# Substitutions in a minibinder against a peptidase C39 domain-containing protein

The target is a peptidase C39 domain-containing protein from Bacillota.

Target sequence: MKYTFVKQHDATDCGAACLAMICLYYKKETTITKLRDMMVTDLKGTNLIGLSKCCDELGFTSQAVRVDREGFLSKYTLPAIANVITKEGLSHFVVIFKITDKHVIIGDPAKDLMRMGIDEFYIDFTGTLFVLSPNQKFSEDKIKSEKTFDYISNKLWE

Starting binder sequence: DHIYPYKSIEEAEAEMSVIMKYRPKINKDEFQELKDLYGKAYHSKDGTEEDKQELQDYMDRIDNR

In silico complex, binder last:
Amino acid sequence: MKYTFVKQHDATDCGAACLAMICLYYKKETTITKLRDMMVTDLKGTNLIGLSKCCDELGFTSQAVRVDREGFLSKYTLPAIANVITKEGLSHFVVIFKITDKHVIIGDPAKDLMRMGIDEFYIDFTGTLFVLSPNQKFSEDKIKSEKTFDYISNKLWE
Amino acid sequence: DHIYPYKSIEEAEAEMSVIMKYRPKINKDEFQELKDLYGKAYHSKDGTEEDKQELQDYMDRIDNR
């Protein structure tokens, strides 16, 4: 499977689930619980402030941007996080894994890994993207985590 | 060009909050118009006070329904 999906535990976890999917894309194991703890946010659940704080701790360089349609279809780092509005009128976040000339591949924490037409996606897309890429801290932390896992695994098998 | 960084995460959050407020009041075509007017007024290189007024007038019309 090219993209790993992470389902939210409830509606307040959508941001954490998005970052979990992106961590897994970059081959760093994590949990929604750990990411949610990094995102200490208000009572409304996940927001961009929490996402940004979590990115700093994980070692992602991040930027919130607004795009028009041409910008959405242009070249920027993927996977990225998009702000969308639920059927109930609430703020929600999804991962964009890939964009083609006719479709977008998204990981929607409330639903599943999905392939959508671009016009269909745009109906409830707010125009705000959260673009991120791993920096040196991410790479160093990943190596350290892998060494810890290898040590524990070896102990269990001896 | 066509990708407009927010000056701060707080600015992005504030804009998202305004857009969320209007989404349930309008249909999909009106929502796209709102997004376009916001982009023109606040995120284009050539945004003018007239563009900001057009956005405000549009939002006022929605609020007066």
């Amino acid at each position: 499977m090219k993209y790993t999906f992470v389902k939210q535990h409830d509606a307040t976890d959508c941001g954490a689930a998005c970052l979990a999917m992106i961590c897994l894309y970059y081959k760093k194991e994590t949990t929604i619980t750990k990411l949610r703890d990094m995102m200490v946010t208000d009572l409304k659940g996940t927001n961009l402030i929490g996402l940004s704080k979590c990115c700093d701790e994980l070692g992602f360089t991040s930027q919130a941007v607004r795009v028009d349609r041409e910008g959405f279809l242009s070249k920027y780092t993927l996977p990225a996080i998009a702000n969308v509005i639920t059927k109930e009128g609430l703020s929600h976040f999804v991962v964009i894994f890939k964009i083609t000339d006719k479709h977008v591949i998204i990981g929607d924490p409330a639903k599943d890994l999905m392939r959508m037409g671009i016009d269909e996606f745009y109906i409830d897309f707010t125009g705000t993207l959260f673009v991120l890429s791993p920096n040196q801290k991410f790479s160093e932390d990943k190596i350290k985590s892998e060494k810890t896992f290898d040590y524990i695994s070896n102990k269990l098998w001896e | 060009d066509h990708i407009y960084p927010y000056k701060s995460i707080e600015e992005a959050e504030a804009e998202m909050s305004v857009i969320m407020k209007y989404r349930p009041k309008i249909n999909k075509d009106e929502f796209q118009e709102l997004k376009d007017l916001y982009g023109k007024a606040y995120h284009s290189k050539d945004g003018t006070e007239e563009d900001k007024q057009e956005l405000q007038d549009y939002m006022d019309r929605i609020d007066n329904r």

All structures and binding outcomes described here come from computation, not from experimental measurement.

## 1. Arg23Trp

Arg23, in the binder's first helix, rests against target Ile85 and forms a salt bridge with target Asp124. Versus the starting design, the Arg23Trp candidate is predicted to bind about equally well, and it is not kept. Tryptophan touches target Ile85 and Gly89, so added packing may offset the lost charge pair.

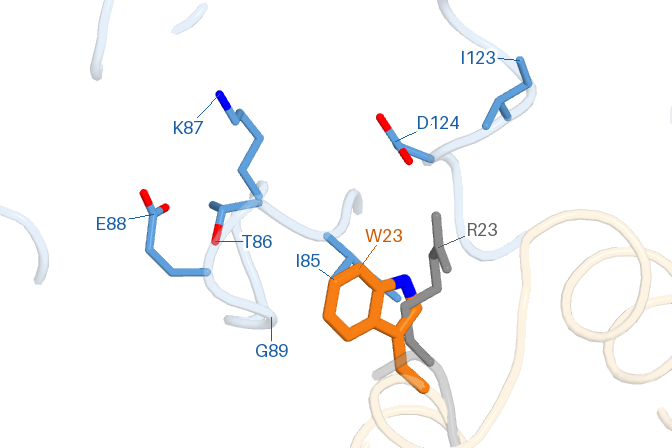
Arg23Trp, with the old side chain in gray, the new one in orange, and target residues including Ile85, Gly89 and Asp124 in blue. Here and below, any dashes link polar atoms that lie close in one sampled model; the text follows the consensus of the predictions, so the two can differ.

## 2. His2Asn and Tyr6Ile

Both binder positions lie in loops. His2 hydrogen-bonds to target Asp68 and Glu70, while Tyr6 lies along target Ala64 to Arg66 and hydrogen-bonds to target Thr128. With both substitutions, predicted binding worsens, and the pair is dropped. The backbone hydrogen bonds survive, but Asn2 loses the bond to target Glu70 and Ile6 does not reach target Thr128. Either loss could contribute.

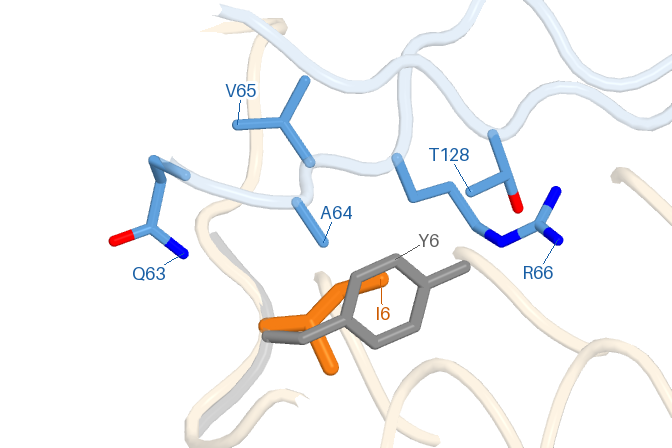
Tyr6Ile beside target Gln63 to Arg66 and Thr128.

## 3. Phe31Met

Phe31, in the binder's second helix, sits against target Ile85 and Asp124. The binder with Phe31Met is expected to bind less avidly than the starting design, which stays in place. Methionine makes no lasting target contact, suggesting that this patch suits a rigid ring better than a flexible chain.

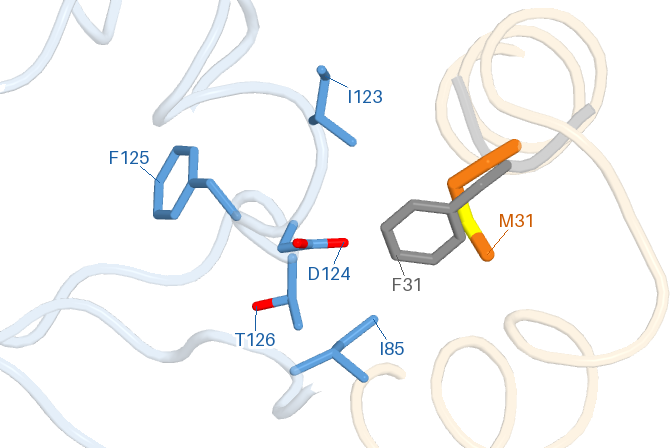
Phe31Met near target Ile85 and Asp124.

## 4. His2Asn

This candidate changes only binder His2, the partner of target Asp68 and Glu70. Versus the starting design, it binds about equally well in the model and is not kept. Asparagine again gives up the bond to target Glu70, so the decline in candidate 2 probably stems from Tyr6Ile, alone or in combination.

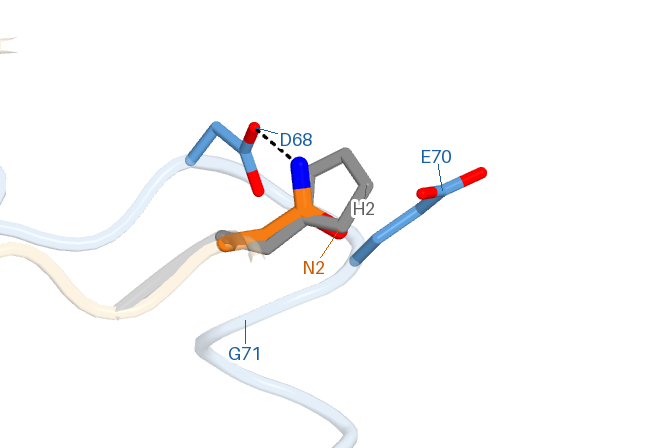
His2Asn with target Asp68, Glu70 and Gly71.

## 5. Pro5Trp

Pro5, in the binder's strand, touches target Gln63. With Pro5Trp, computed binding holds, and proline stays. Tryptophan also reaches target Val65, while binder Tyr6 loses its packing against target Thr128, so the extra bulk seems to bring no net benefit.

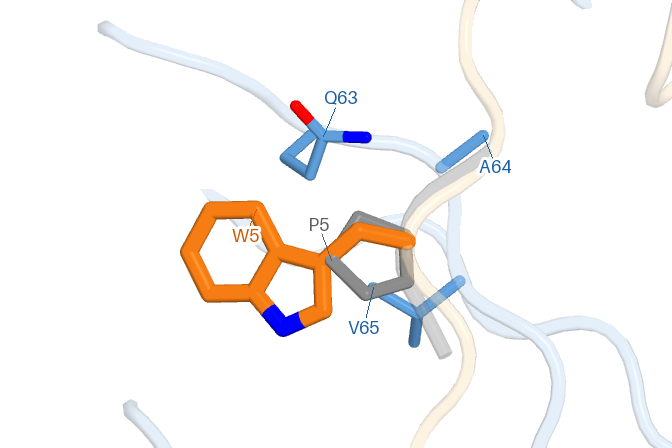
Pro5Trp alongside target Gln63, Ala64 and Val65.

## 6. Glu13Tyr and Met20Ser

In the binder's first helix, Glu13 touches target Asn47 and hydrogen-bonds to the backbone of target Leu48, while Met20 contacts target Ile85 and Ser91. This candidate is expected to bind about as avidly as the starting design and is set aside. Tyr13 bonds to target Asp42 and lies against target Asn47 and Ile49, whereas Ser20 retains only target Ile85. Gains and losses may cancel.

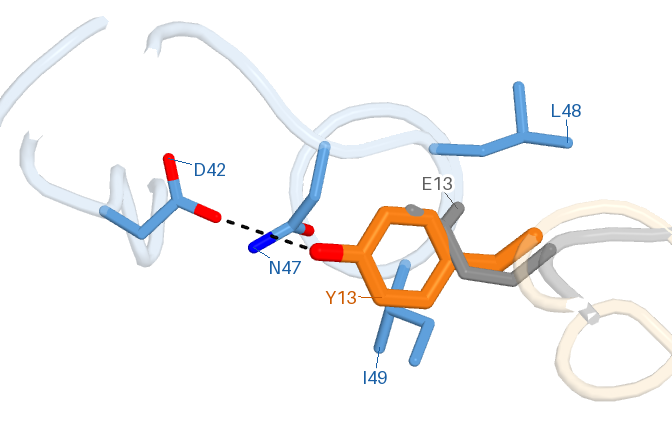
Glu13Tyr among target Asp42, Asn47, Leu48 and Ile49.

## 7. Pro5Val and Lys28Asp

Binder Pro5 meets target Gln63, and Lys28, in the binder's second helix, meets target Ile123. Versus the starting design, this candidate is predicted to bind better, and it becomes the best design so far. Both contacts persist, and Asp28 adds a salt bridge to target Lys87, though it lies near the like-charged target Asp124. Removing a positive charge near that lysine may help, as may valine's preference for strands, but the two effects are not separated.

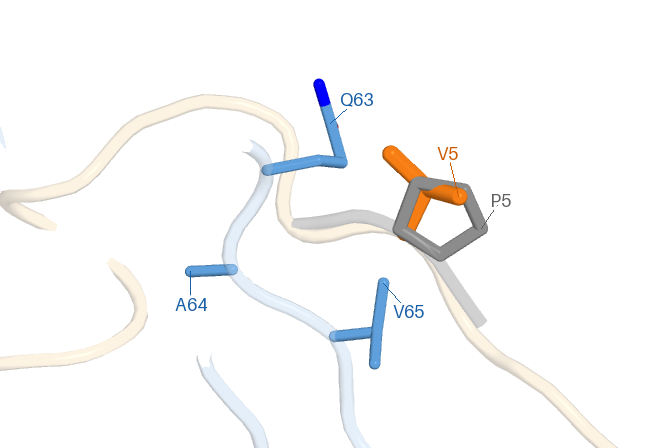
Pro5Val alongside target Gln63, Ala64 and Val65.

## 8. His2Leu

Binder His2 both touches and hydrogen-bonds to target Asp68 and Glu70. With His2Leu, modelled binding holds at the level of the best design so far, and histidine stays. Leucine retains only the backbone bond to target Asp68, which suggests that side-chain contacts here add little.

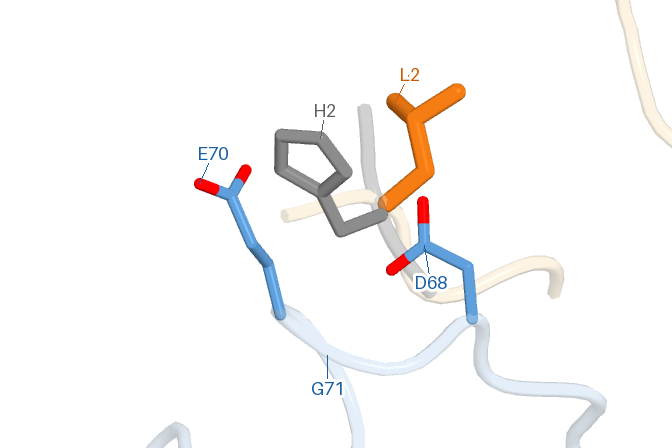
His2Leu with target Asp68, Glu70 and Gly71.

## 9. Ile9Val

Ile9, in the binder's first helix, nestles against target Leu48, Ile49 and Ser52. The binder with Ile9Val is expected to bind about as avidly as the best design so far and is not kept. Valine loses the serine but still covers both hydrophobic target residues, probably the more useful partners.

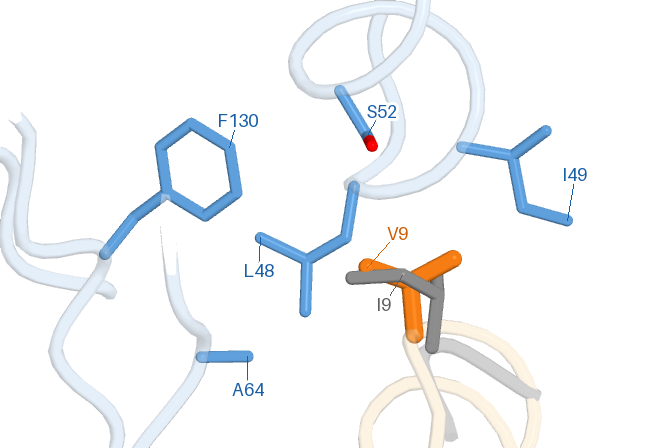
Ile9Val facing target Leu48, Ile49 and Ser52.

## 10. Ile3Phe and Glu15Asp

Ile3, in the binder's strand, contacts target Val65 and Val67, while Glu15, in its first helix, forms a salt bridge with target Arg66. Versus the best design so far, the pair is predicted to bind about equally well, and neither substitution is kept. Phe3 additionally reaches target Tyr76, but the shorter Asp15 only grazes target Arg66. New packing may compensate for the lost bridge, or neither may matter much.

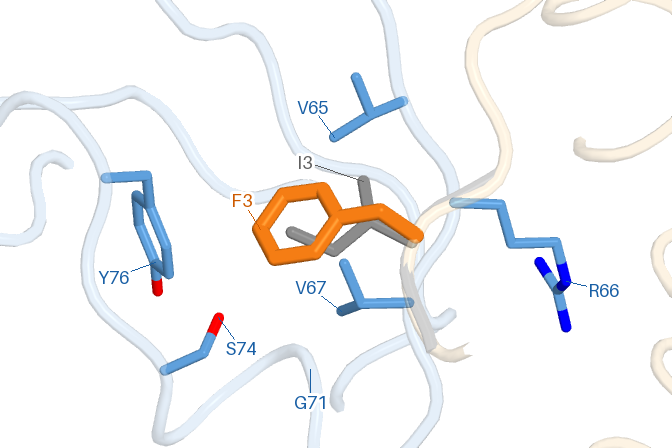
Ile3Phe near target Val65, Val67 and Tyr76.

## 11. Ile19Leu

Ile19, in the binder's first helix, lies against target Ile85 and Thr126. With Ile19Leu, predicted binding improves, and the substitution is carried forward. Leucine has the same partners. Elsewhere, binder Glu13 gains a bond to the backbone of target Ile49, and binder Phe31 loses touch with target Ile85. The contacts do not clearly explain the gain, though leucine's greater preference for helices may contribute.

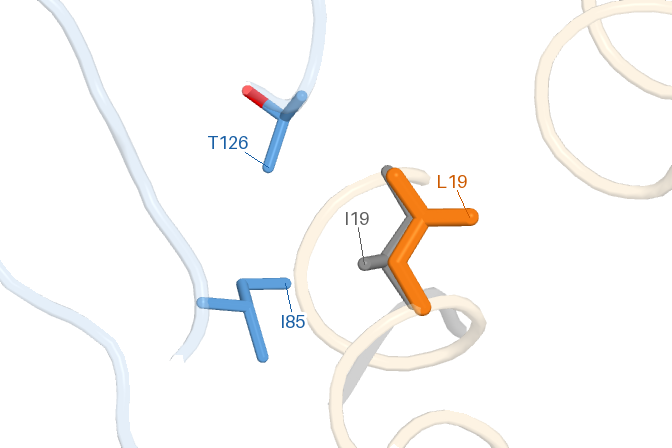
Ile19Leu beside target Ile85 and Thr126.

## 12. Glu15Tyr and Met16Ile

In the binder's first helix, Glu15 pairs with target Arg66, and Met16 contacts target Leu48 and Asn83. This candidate is expected to bind more avidly than the best design so far, and both substitutions are carried forward. Tyr15 hydrogen-bonds to target Arg66 and to the backbone of target Thr126, against which it also rests. Ile16 keeps methionine's partners, and binder His43 gains a bond to target Arg66. Tyrosine's reach and isoleucine's lower flexibility are both plausible causes, but neither substitution is tested alone.

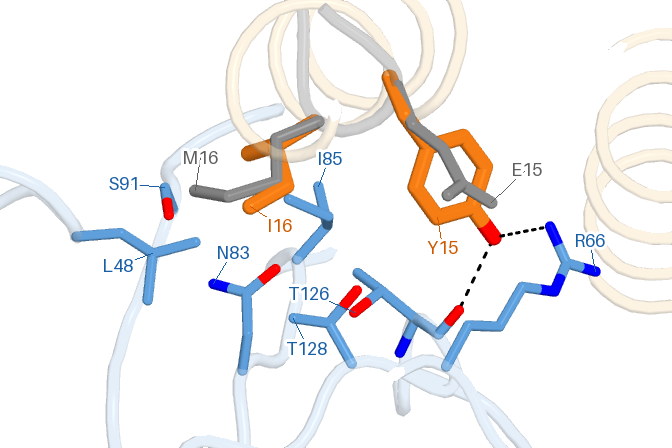
Glu15Tyr and Met16Ile with target Leu48, Arg66, Asn83 and Thr126.

## 13. Tyr6Phe

Binder Tyr6 covers target Ala64 to Arg66 and Thr128, hydrogen-bonding to the threonine. Versus the best design so far, Tyr6Phe binds about equally well in the model, and tyrosine stays. Phenylalanine preserves the packing without that bond, so the ring appears to matter more than the hydroxyl.

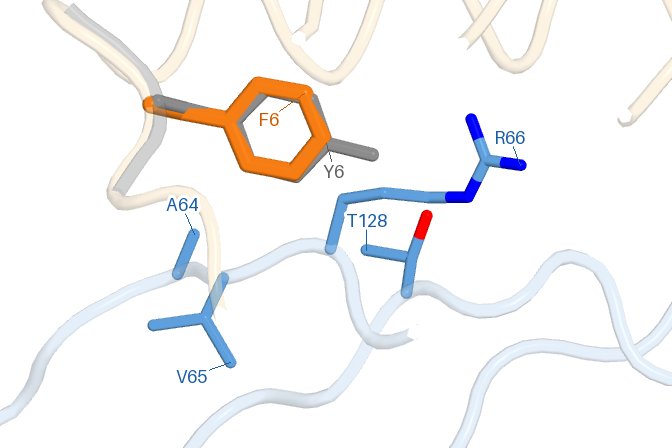
Tyr6Phe beside target Ala64 to Arg66 and Thr128.

## 14. Tyr6Glu and His43Phe

Binder Tyr6 spans target Ala64 to Arg66 and Thr128, while His43, in a binder loop, hydrogen-bonds to target Arg66. With both replaced, computed binding worsens, and the pair is dropped. Glu6 forms a salt bridge with target Arg66 but loses target Thr128. Phe43 touches the arginine without bonding, and binder Tyr15 also loses its bond to it. Losing the ring at position 6 is a likely cause, consistent with candidates 2 and 13, although His43Phe may contribute.

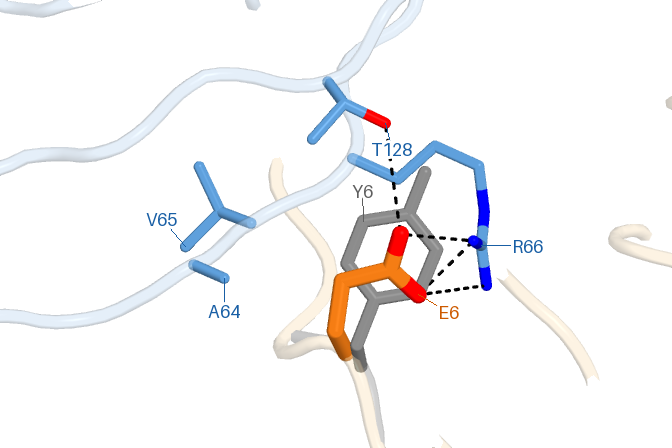
Tyr6Glu beside target Ala64 to Arg66 and Thr128.

## 15. Asp28Thr

Binder Asp28 pairs with target Lys87, touches target Ile123 and sits near target Asp124. The binder with Asp28Thr is expected to bind about as avidly as the best design so far and is not kept. Threonine retains only the isoleucine contact. The salt bridge thus appears dispensable, perhaps because repulsion from the target aspartate disappears with it.

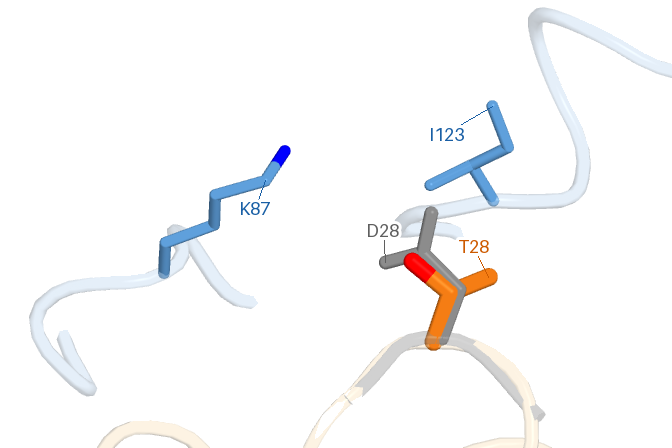
Asp28Thr near target Lys87 and Ile123.

## 16. His2Phe and Met20Ser

Binder His2 bonds to target Asp68 and Glu70, and binder Met20 now rests against target Gly89 and Ser91. Versus the best design so far, this candidate is predicted to bind about equally well, and it is set aside. Phe2 keeps the packing and backbone bond, while Ser20 trades its packing for a hydrogen bond to the backbone of target Gly89. Both positions seem tolerant.

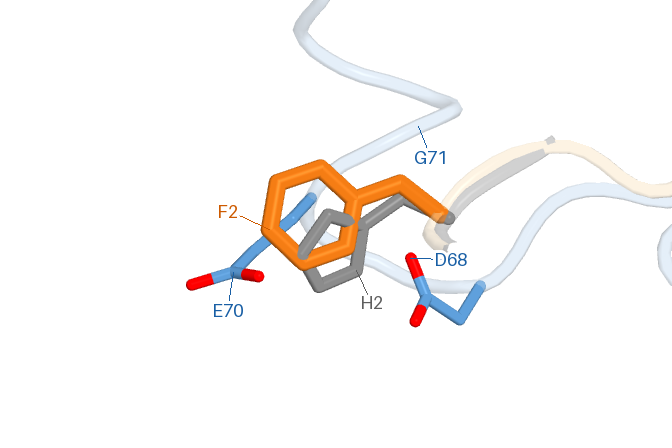
His2Phe with target Asp68, Glu70 and Gly71.

## 17. Glu13Asp and Gln32Met

Binder Glu13 contacts target Asn47 and Leu48, bonding to the leucine's backbone, while Gln32, in the binder's second helix, scarcely reaches target Tyr122. With both substitutions, modelled binding holds, and neither is kept. Asp13 only brushes target Leu48 and Ile49, whereas Met32 settles against target Tyr122 and Ile123, possibly making up the difference.

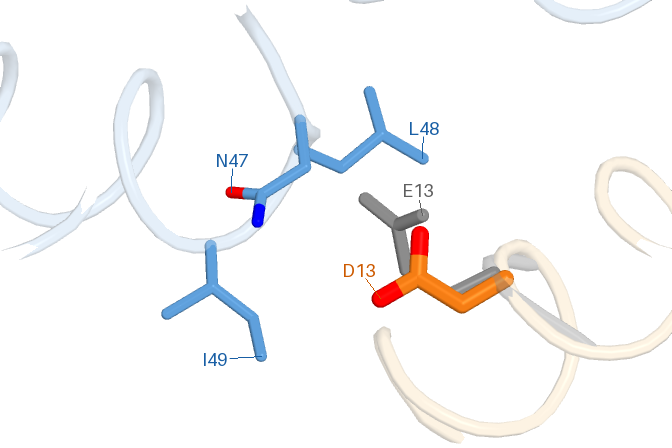
Glu13Asp near target Asn47, Leu48 and Ile49.

## Final design and target preferences

The best design overall is candidate 12, which carries Pro5Val, Glu15Tyr, Met16Ile, Ile19Leu and Lys28Asp. It is predicted to bind far better than the starting design, and its interface is modelled with confidence.

Final binder sequence: DHIYVYKSIEEAEAYISVLMKYRPKINDDEFQELKDLYGKAYHSKDGTEEDKQELQDYMDRIDNR

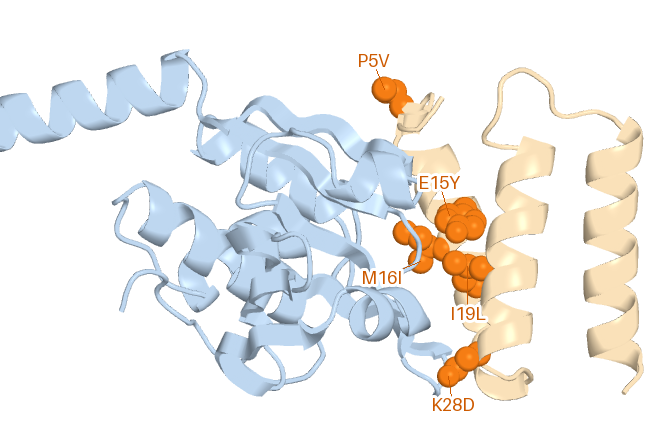
The final complex, with the target in pale blue, the binder in pale orange and side chains that differ from the start as orange spheres.

The predictions favor a binder that pairs its backbone at positions 2, 4 and 6 with target Asp68, Arg66 and Ala64. They favor aromatic rings at binder position 6, reaching target Thr128, and position 31, against target Ile85 and Asp124. Along the first helix, they prefer Leu19 against target Ile85 and Thr126, and the combination of Tyr15, linking target Arg66 and Thr126, with Ile16 against target Leu48. Binder Val5 is favored together with aspartate or threonine at position 28.

Binder positions 2, 9, 13, 20 and 23 tolerate the alternatives tried, and an added contact or salt bridge does not by itself ensure better predicted binding. The changes to avoid are methionine at position 31 and, on evidence from paired substitutions, loss of the ring at position 6.